# Notebook: a two-helix minibinder against the ribonuclease VapC

## The target and its site

The target was the bacterial ribonuclease VapC, the toxin half of a toxin-antitoxin pair; the chain used may be one domain of it. The binder was a 67-residue minibinder, and its contacts came from two helices.

Target, ribonuclease VapC: MIVLDTNVLSETMKPDPDDRAMIWFRAQSRDRLFTTAITKVEMLYGLRTMEHSERKEKKSAVINAILNVDFAGKVLSFDRDAARRYAEIFASRKEAGRPIEEFDAMIAAIAQSKGAILATRNVKDFVNCDIEVVNPWAVS

Binder, starting design: MEKKLLKLHKAYSLIMDILDREYEYLREEFIKKGASKKELKKLKKIFSKKMEKVIDAFYERYKKIKQ

In silico complex, binder last:
């Protein structure tokens, strides 16, 4: 199981995605690729803050296509197990003097609760979260 | 209405996957034949434009379903 963060999932939606990231993405078994309700929140919030336009409406339609078809049944919830792990991750990072953003901590907690690999561009944001992390842009 | 939208979403996903796999295949062939960075950028631009056209066509159909 591999959990894609918002930046990784967003890259796959572009008409001109980065080739290195896409080489990594194509190499993965599609049935092992997941995202999170937190990523859905970030995407929906980003849409909500855009001015009304044809570009906004197209982006919304594409996001809904990806989440309803490519990720049908693969948008992981922030459940009770994730909540417990979030408390430990967030407290541990604060105690280490390296506070983590709340949404990032929630994504890390979901990934940890599933024993999943987290795919992210910002590997250093997830240090000391007791999860395996991969950067799709850094793999050959 | 929802059935039509789901069918449209499935068609969009399939078409984008076909284009992406065609791009991957051609890019690998260009690399094997020693294509320059300029030639690879040109190939990517061609496929980026194809994908933009698919997005536009998908959105036009999406609007008709939402009417």
């Amino acid at each position: 199981m591999i959990v894609l963060d918002t930046n990784v999932l967003s890259e796959t939606m572009k008409p001109d995605p980065d080739d290195r990231a896409m080489i990594w993405f194509r190499a993965q078994s599609r049935d092992r690729l997941f995202t999170t309700a937190i990523t859905k929140v970030e995407m929906l919030y980003g849409l909500r803050t855009m001015e009304h336009s044809e570009r906004k409406e197209k982006k919304s339609a594409v996001i809904n296509a990806i989440l309803n078809v490519d990720f049908a049944g693969k948008v992981l919830s922030f459940d009770r197990d994730a909540a417990r792990r979030y408390a430990e991750i967030f407290a541990s990072r604060k105690e280490a003097g390296r506070p983590i953003e709340e949404f990032d901590a929630m994504i890390a907690a979901i990934a940890q609760s599933k024993g999943a690999i987290l795919a992210t561009r910002n590997v250093k944001d997830f240090v000391n979260c007791d999860i395996e992390v991969v950067n799709p842009w850094a793999v050959s | 209405m929802e059935k039509k939208l789901l069918k449209l979403h499935k068609a969009y996903s399939l078409i984008m996957d076909i284009l992406d796999r065609e791009y991957e295949y051609l890019r690998e062939e260009f690399i094997k034949k020693g294509a320059s960075k300029k030639e690879l950028k040109k190939l990517k631009k061609i496929f980026s434009k194809k994908m933009e056209k698919v997005i536009d066509a998908f959105y036009e159909r999406y609007k008709k379903i939402k009417q």

The site on the target had two parts. One was the loop P15 to D18 with the helix after it, carrying D19, M22, I23 and R26. The other was a helical stretch from E54 to D70, with acids and K58 at one end and the smaller, greasier A61, V62, A65 and V69 further along.

In the starting design, binder helix 1 set H9 and Y12 against the V62 to V69 stretch and D20, Y23 and R27 near D19 and R26. Helix 2 set K44 among D16, P17 and D19, F58 on A61 and V62, and D56 and Y59 by K58. The structures and the binding changes reported here are a computational model's predictions, not observations.

## Helix 1 between R26 and V69

The first candidate carried D20E/Y62R. It was far less likely to bind, by the model, so the starting design remained the best design so far. Binder D20 had paired with target R26, and binder Y62 had covered target A61. E20 kept the negative charge on a longer chain, while R62 exchanged an aromatic ring for a positive charge. The model could not place this candidate reliably, so the contacts don't say which substitution mattered.

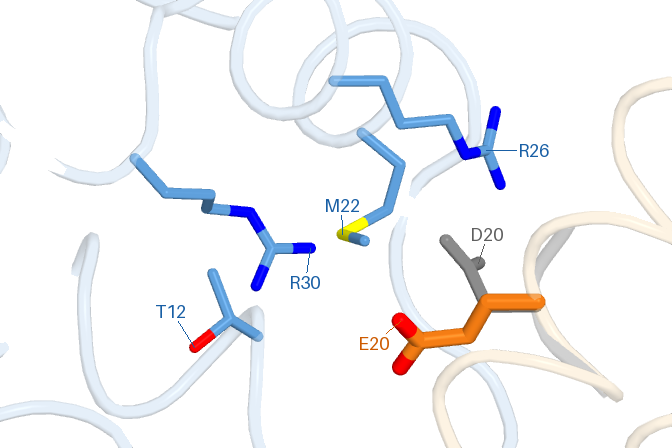
D20E, with the old side chain in gray, the new one in orange and target residues M22, R26 and R30 among those in blue; the variant is laid onto the earlier design's pose. The close-ups each come from a single predicted structure, whose polar contacts are dashed; the text counts only contacts that most of the models share.

The next candidate carried Y12W alone. It was predicted to bind worse and was set aside. Binder Y12 had rested on target V62 and A65; W12 kept V62 but met I66 instead of A65. Nearby, binder H9 lost N64 and K10 lost V69, although H9 gained a hydrogen bond to D70 and E24 a salt bridge with R26. The larger indole probably fitted this patch less well than tyrosine did.

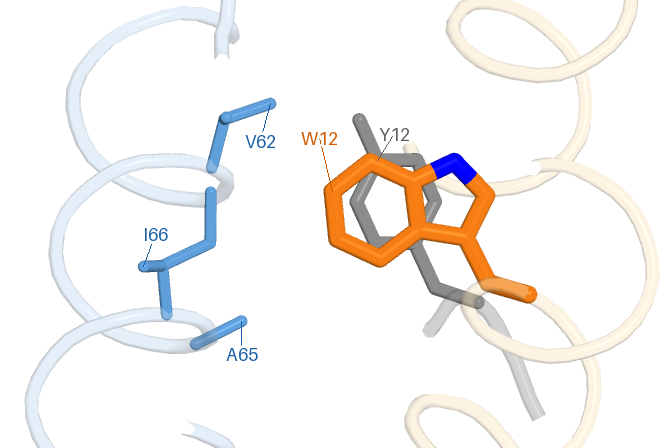
Y12W beside target residues V62, A65 and I66.

Then came H9Y/E52Y/F58M/Y59D. The predicted loss was large, and none of the four was kept. In the best design so far, H9 touched N64, A65 and V69, E52 lay by P15, F58 covered A61 and V62, and Y59 reached E54, E57 and K58, with a hydrogen bond to E57. No dependable pose came back. One likely contributor was D59, which would put a negative charge near the target's E54 and E57, but the four changes were never separated.

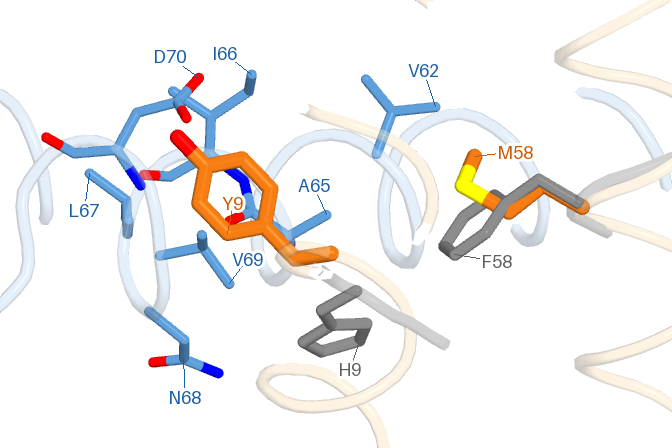
H9Y and F58M near target residues V62, A65, N68 and V69, laid onto the earlier design's pose.

## Helix 2 at K58, and the faces beside it

D56E was tried alone. The candidate was less likely to bind, by the model, and D56 stayed. Both acids formed a salt bridge with target K58, so the key contact survived the substitution. The glutamate is one carbon longer, which may have suited the spot less, but the contacts themselves don't explain the drop.

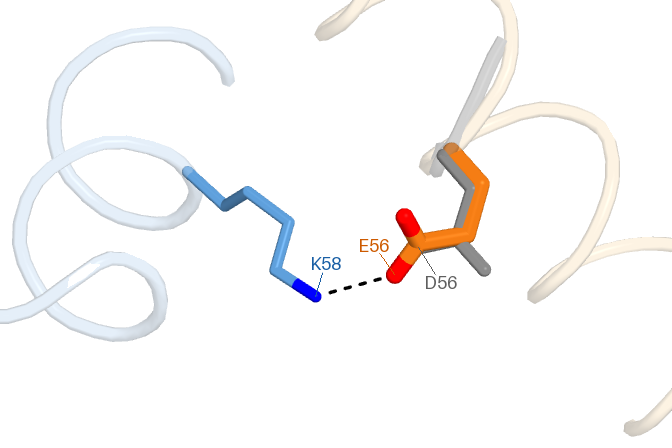
D56E beside target residue K58.

The following candidate combined K10L/D20Q/R21E/F58G. The predicted effect was strongly negative, and the starting design still stood. K10 had lain along V69, D20 had paired with R26, R21 had sat near the like-charged R30, and F58 had covered A61 and V62. The new pose was too uncertain to read. Glycine has no side chain to cover A61 and V62, a plausible part of the loss, though the other three changes clouded the picture.

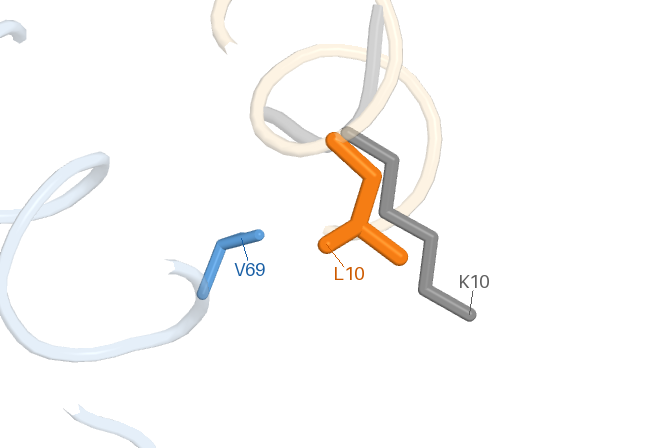
K10L near target residue V69, laid onto the earlier design's pose.

Next was H9F/R21H/E52Y/Y62D. It was predicted to bind far worse and was not carried forward. The substitutions replaced a polar ring at 9 with a greasy one, softened the positive charge near R30, put an aromatic by P15 and took the ring off A61. Without a trustworthy pose, the loss could not be assigned to any of them.

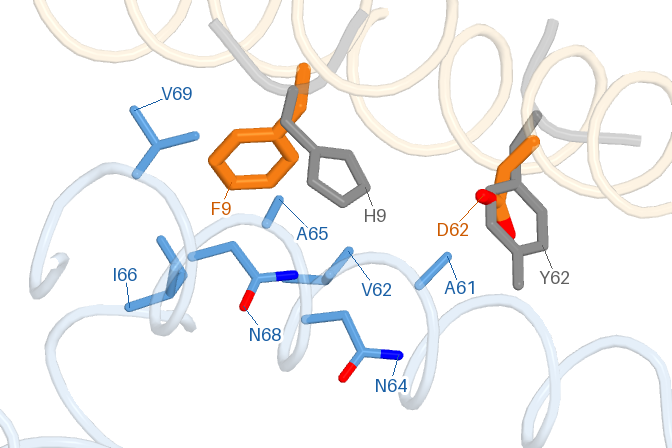
H9F and Y62D near target residues A61, A65, N68 and V69, laid onto the earlier design's pose.

## The P15 to D19 loop and the R26 side

S48T was a single substitution on helix 2. It was more likely to bind, by the model, and became the best design so far, so T48 was carried into everything that followed. Binder S48 had touched only target D16; T48 touched both P15 and D16. Threonine keeps the hydroxyl and adds a methyl group, which probably supplied the extra contact with the proline.

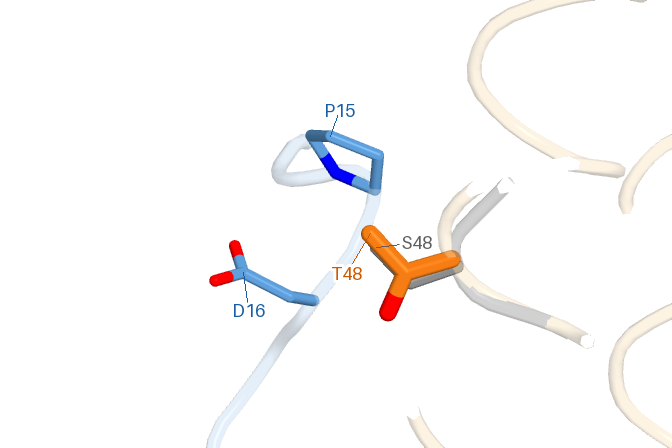
S48T beside target residues P15 and D16.

Y23F, made on that design, was also a single substitution. A large predicted loss followed, and Y23 was retained. The tyrosine had rested against target D19 and hydrogen-bonded to it; F23 made only slight contact with D19 and R26. Binder K44 picked up a salt bridge with D16, which did not make up for it. The two side chains differ only by a hydroxyl, so the lost hydrogen bond is the likely reason.

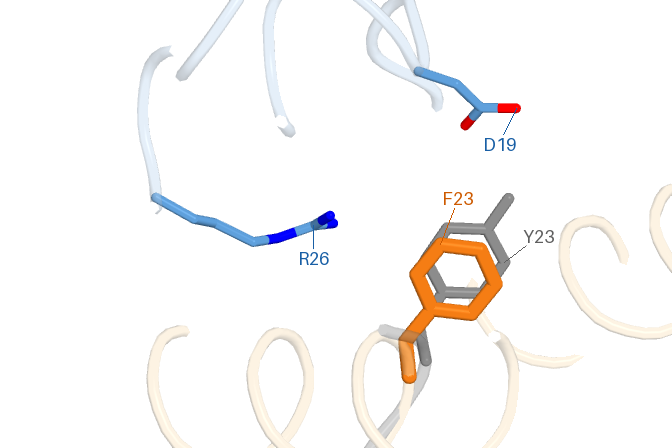
Y23F beside target residues D19 and R26.

E24D/Y62F came next. The model expected this candidate to bind far worse, and both substitutions were dropped. Yet both new side chains kept their old partners: D24 still met target R26, and F62 still met A61. The contacts give no explanation for so large a change, and the pair was not split.

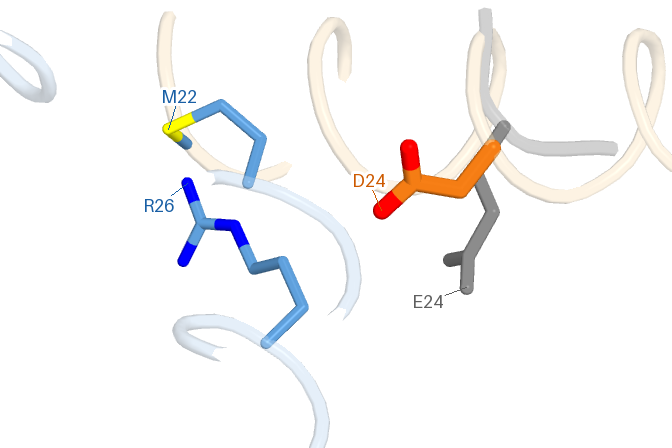
E24D beside target residues M22 and R26.

Y23L/E60K followed. It was far less likely to bind, by the model, and the design with T48 stayed in place. Y23 had its hydrogen bond to D19, while E60 sat near the like-charged E54, where a lysine might have been expected to help. No firm pose was obtained. Leucine, like phenylalanine, cannot form the tyrosine's hydrogen bond, which probably contributed, though E60K came with it.

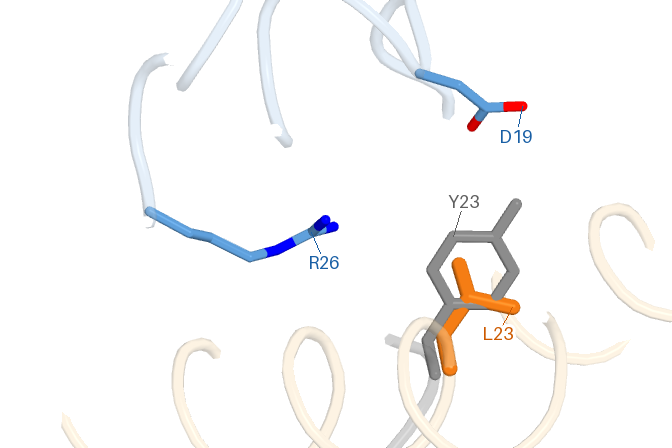
Y23L near target residues D19 and R26.

## Across both helices, from D16 to N68

The next candidate held E24H/T48L/D56W/Y59N. The predicted effect was negative, and large; all four were discarded. E24 had touched R26, T48 had touched P15 and D16, D56 had bridged to K58, and Y59 had covered E54, E57 and K58. The model gave no reliable placement. Tryptophan carries no charge to pair with K58, a probable weakness, but one of several possible ones.

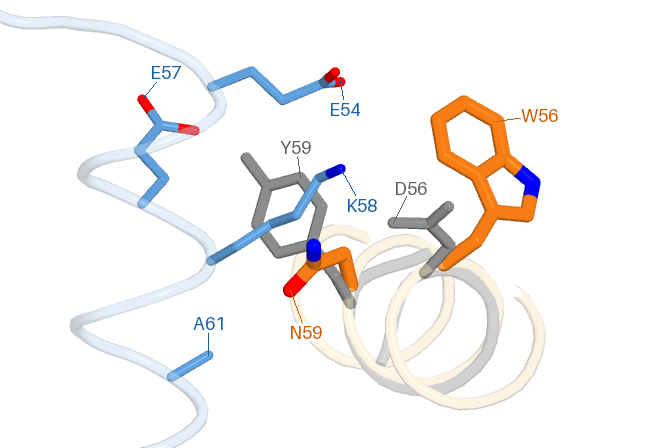
Y59N and D56W near target residues E54, E57, K58 and A61, laid onto the earlier design's pose.

L5I/H9Q was then made on the same design. It was predicted to bind better and became the best design so far, with I5 and Q9 both carried forward. Position 5 had no steady target contact before or after. H9 had lain against N64, A65, N68 and V69; Q9 kept A65 and formed a hydrogen bond to N68. That bond between two amide side chains may explain the gain, although L5I was not tested apart from it.

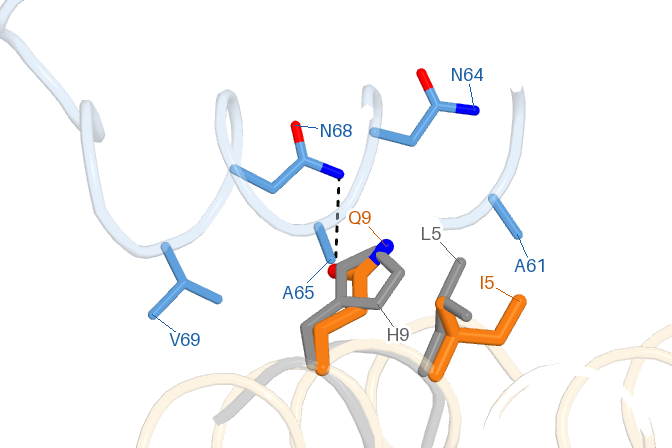
H9Q and L5I near target residues A65, N68 and V69.

E24F/K44D came after that. The candidate was far less likely to bind, by the model, and neither substitution was kept. F24 still touched R26. K44, however, had bridged to D19, hydrogen-bonded to the backbone of P17 and touched D16, and D44 had no steady contact at all; Y23 also lost D19. An aspartate among the target's own aspartates would be repelled, the likeliest cause here.

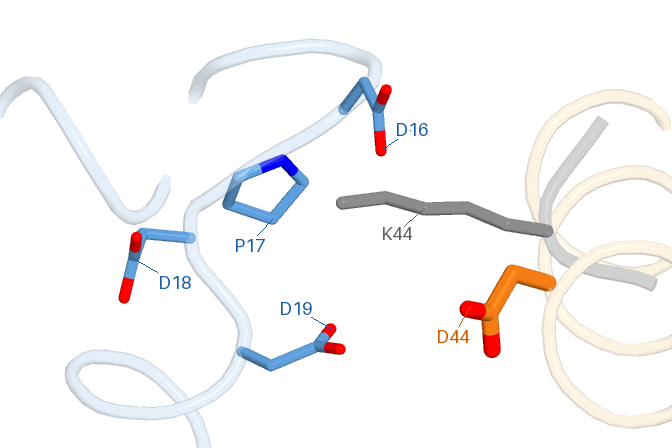
K44D beside target residues D16, P17, D18 and D19.

D20N/E24L/F58L/Y62E was built on the same best design. The model gave a predicted gain, and all four substitutions were carried forward. N20 touched M22 instead of pairing with R26, a pairing that passed to binder D17. L24 reached M22 and I23 as well as R26, L58 kept A61 and V62 but not A65, and E62 only grazed A61. Greasy L24 beside M22 and I23 is a reasonable source of the gain, but the four were not separated.

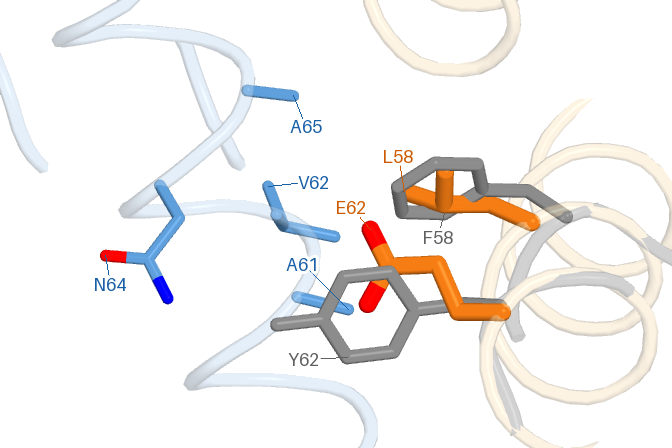
F58L and Y62E beside target residues A61, V62 and A65.

## K44, and F47 away from the target

K44H/D56W was made on this design. A large predicted loss resulted, and K44 and D56 both stayed. The lysine had been bridging to D19 and the aspartate to K58. Histidine is mostly uncharged near neutral pH and tryptophan always is, so both salt bridges were probably weakened or lost, but the pose was too unsure to confirm it.

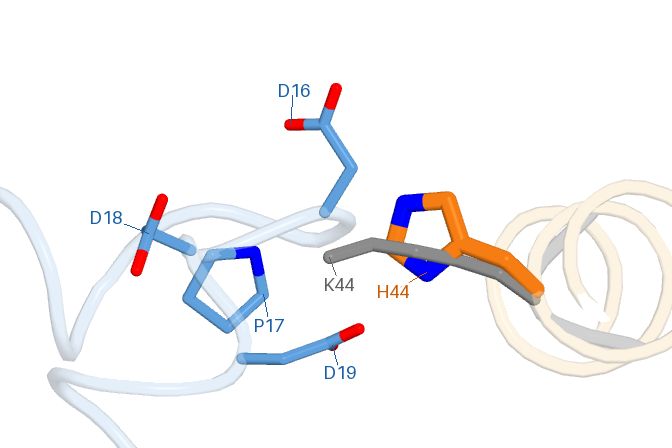
K44H near target residues D16, P17, D18 and D19, laid onto the earlier design's pose.

F47Y was tested alone. The model saw essentially no change in binding, so F47 was kept. Neither side chain had a steady target contact, which fits the flat result. Binder D17 gained a salt bridge with R30, without a visible benefit.

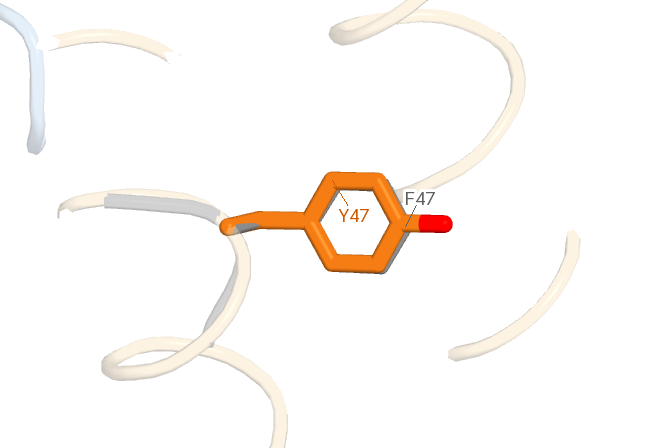
F47Y, with no target residue close enough to be drawn.

The best design overall was therefore the one that joined S48T, L5I/H9Q and D20N/E24L/F58L/Y62E. It was predicted to bind far better than the starting design.

Binder, final design: MEKKILKLQKAYSLIMDILNREYLYLREEFIKKGASKKELKKLKKIFTKKMEKVIDALYEREKKIKQ

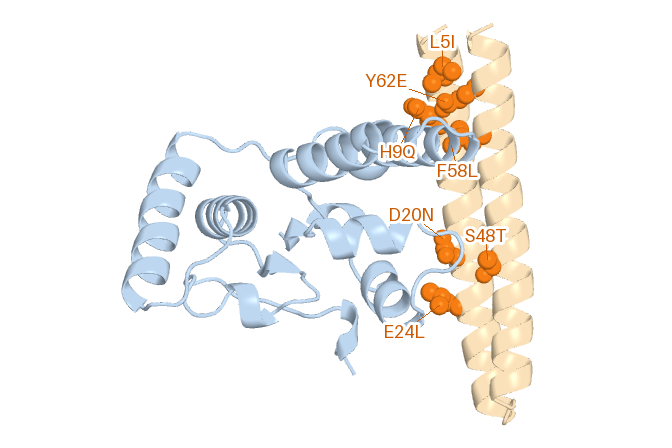
The whole final complex, with the target in pale blue, the binder in pale orange and the side chains that differ from the start as orange spheres.

## What this site wants from a binder

The predictions favor polar, well-matched side chains around the target's D19. Y23 is the clearest case: removing its hydroxyl alone brought a large predicted loss. A lysine at 44 is also favored among D16, P17 and D19, since aspartate and histidine both came with large losses, though each had a partner substitution.

At K58, the predictions favor aspartate at 56. Glutamate was worse by itself, and tryptophan appeared only in candidates that did far worse. Y59, which spans E54, E57 and K58, is best left alone, with the caution that its replacements were tested only in groups.

Against V62 and A65, tyrosine at 12 is favored over tryptophan. Position 58 seems to need a greasy side chain that covers A61 and V62; leucine served within a successful group, while glycine and methionine fell in unsuccessful ones. Glutamine at 9, able to hydrogen-bond to N68, looks promising, as does leucine at 24 beside M22 and I23, but neither was isolated. Threonine at 48, against P15 and D16, was favored on its own.

The things to avoid are acids facing the target's acids, lost hydrogen bonds at D19, and extra bulk where tyrosine 12 already fits. Keeping a contact is no guarantee either: D56E and E24D/Y62F kept theirs and were still predicted to bind worse.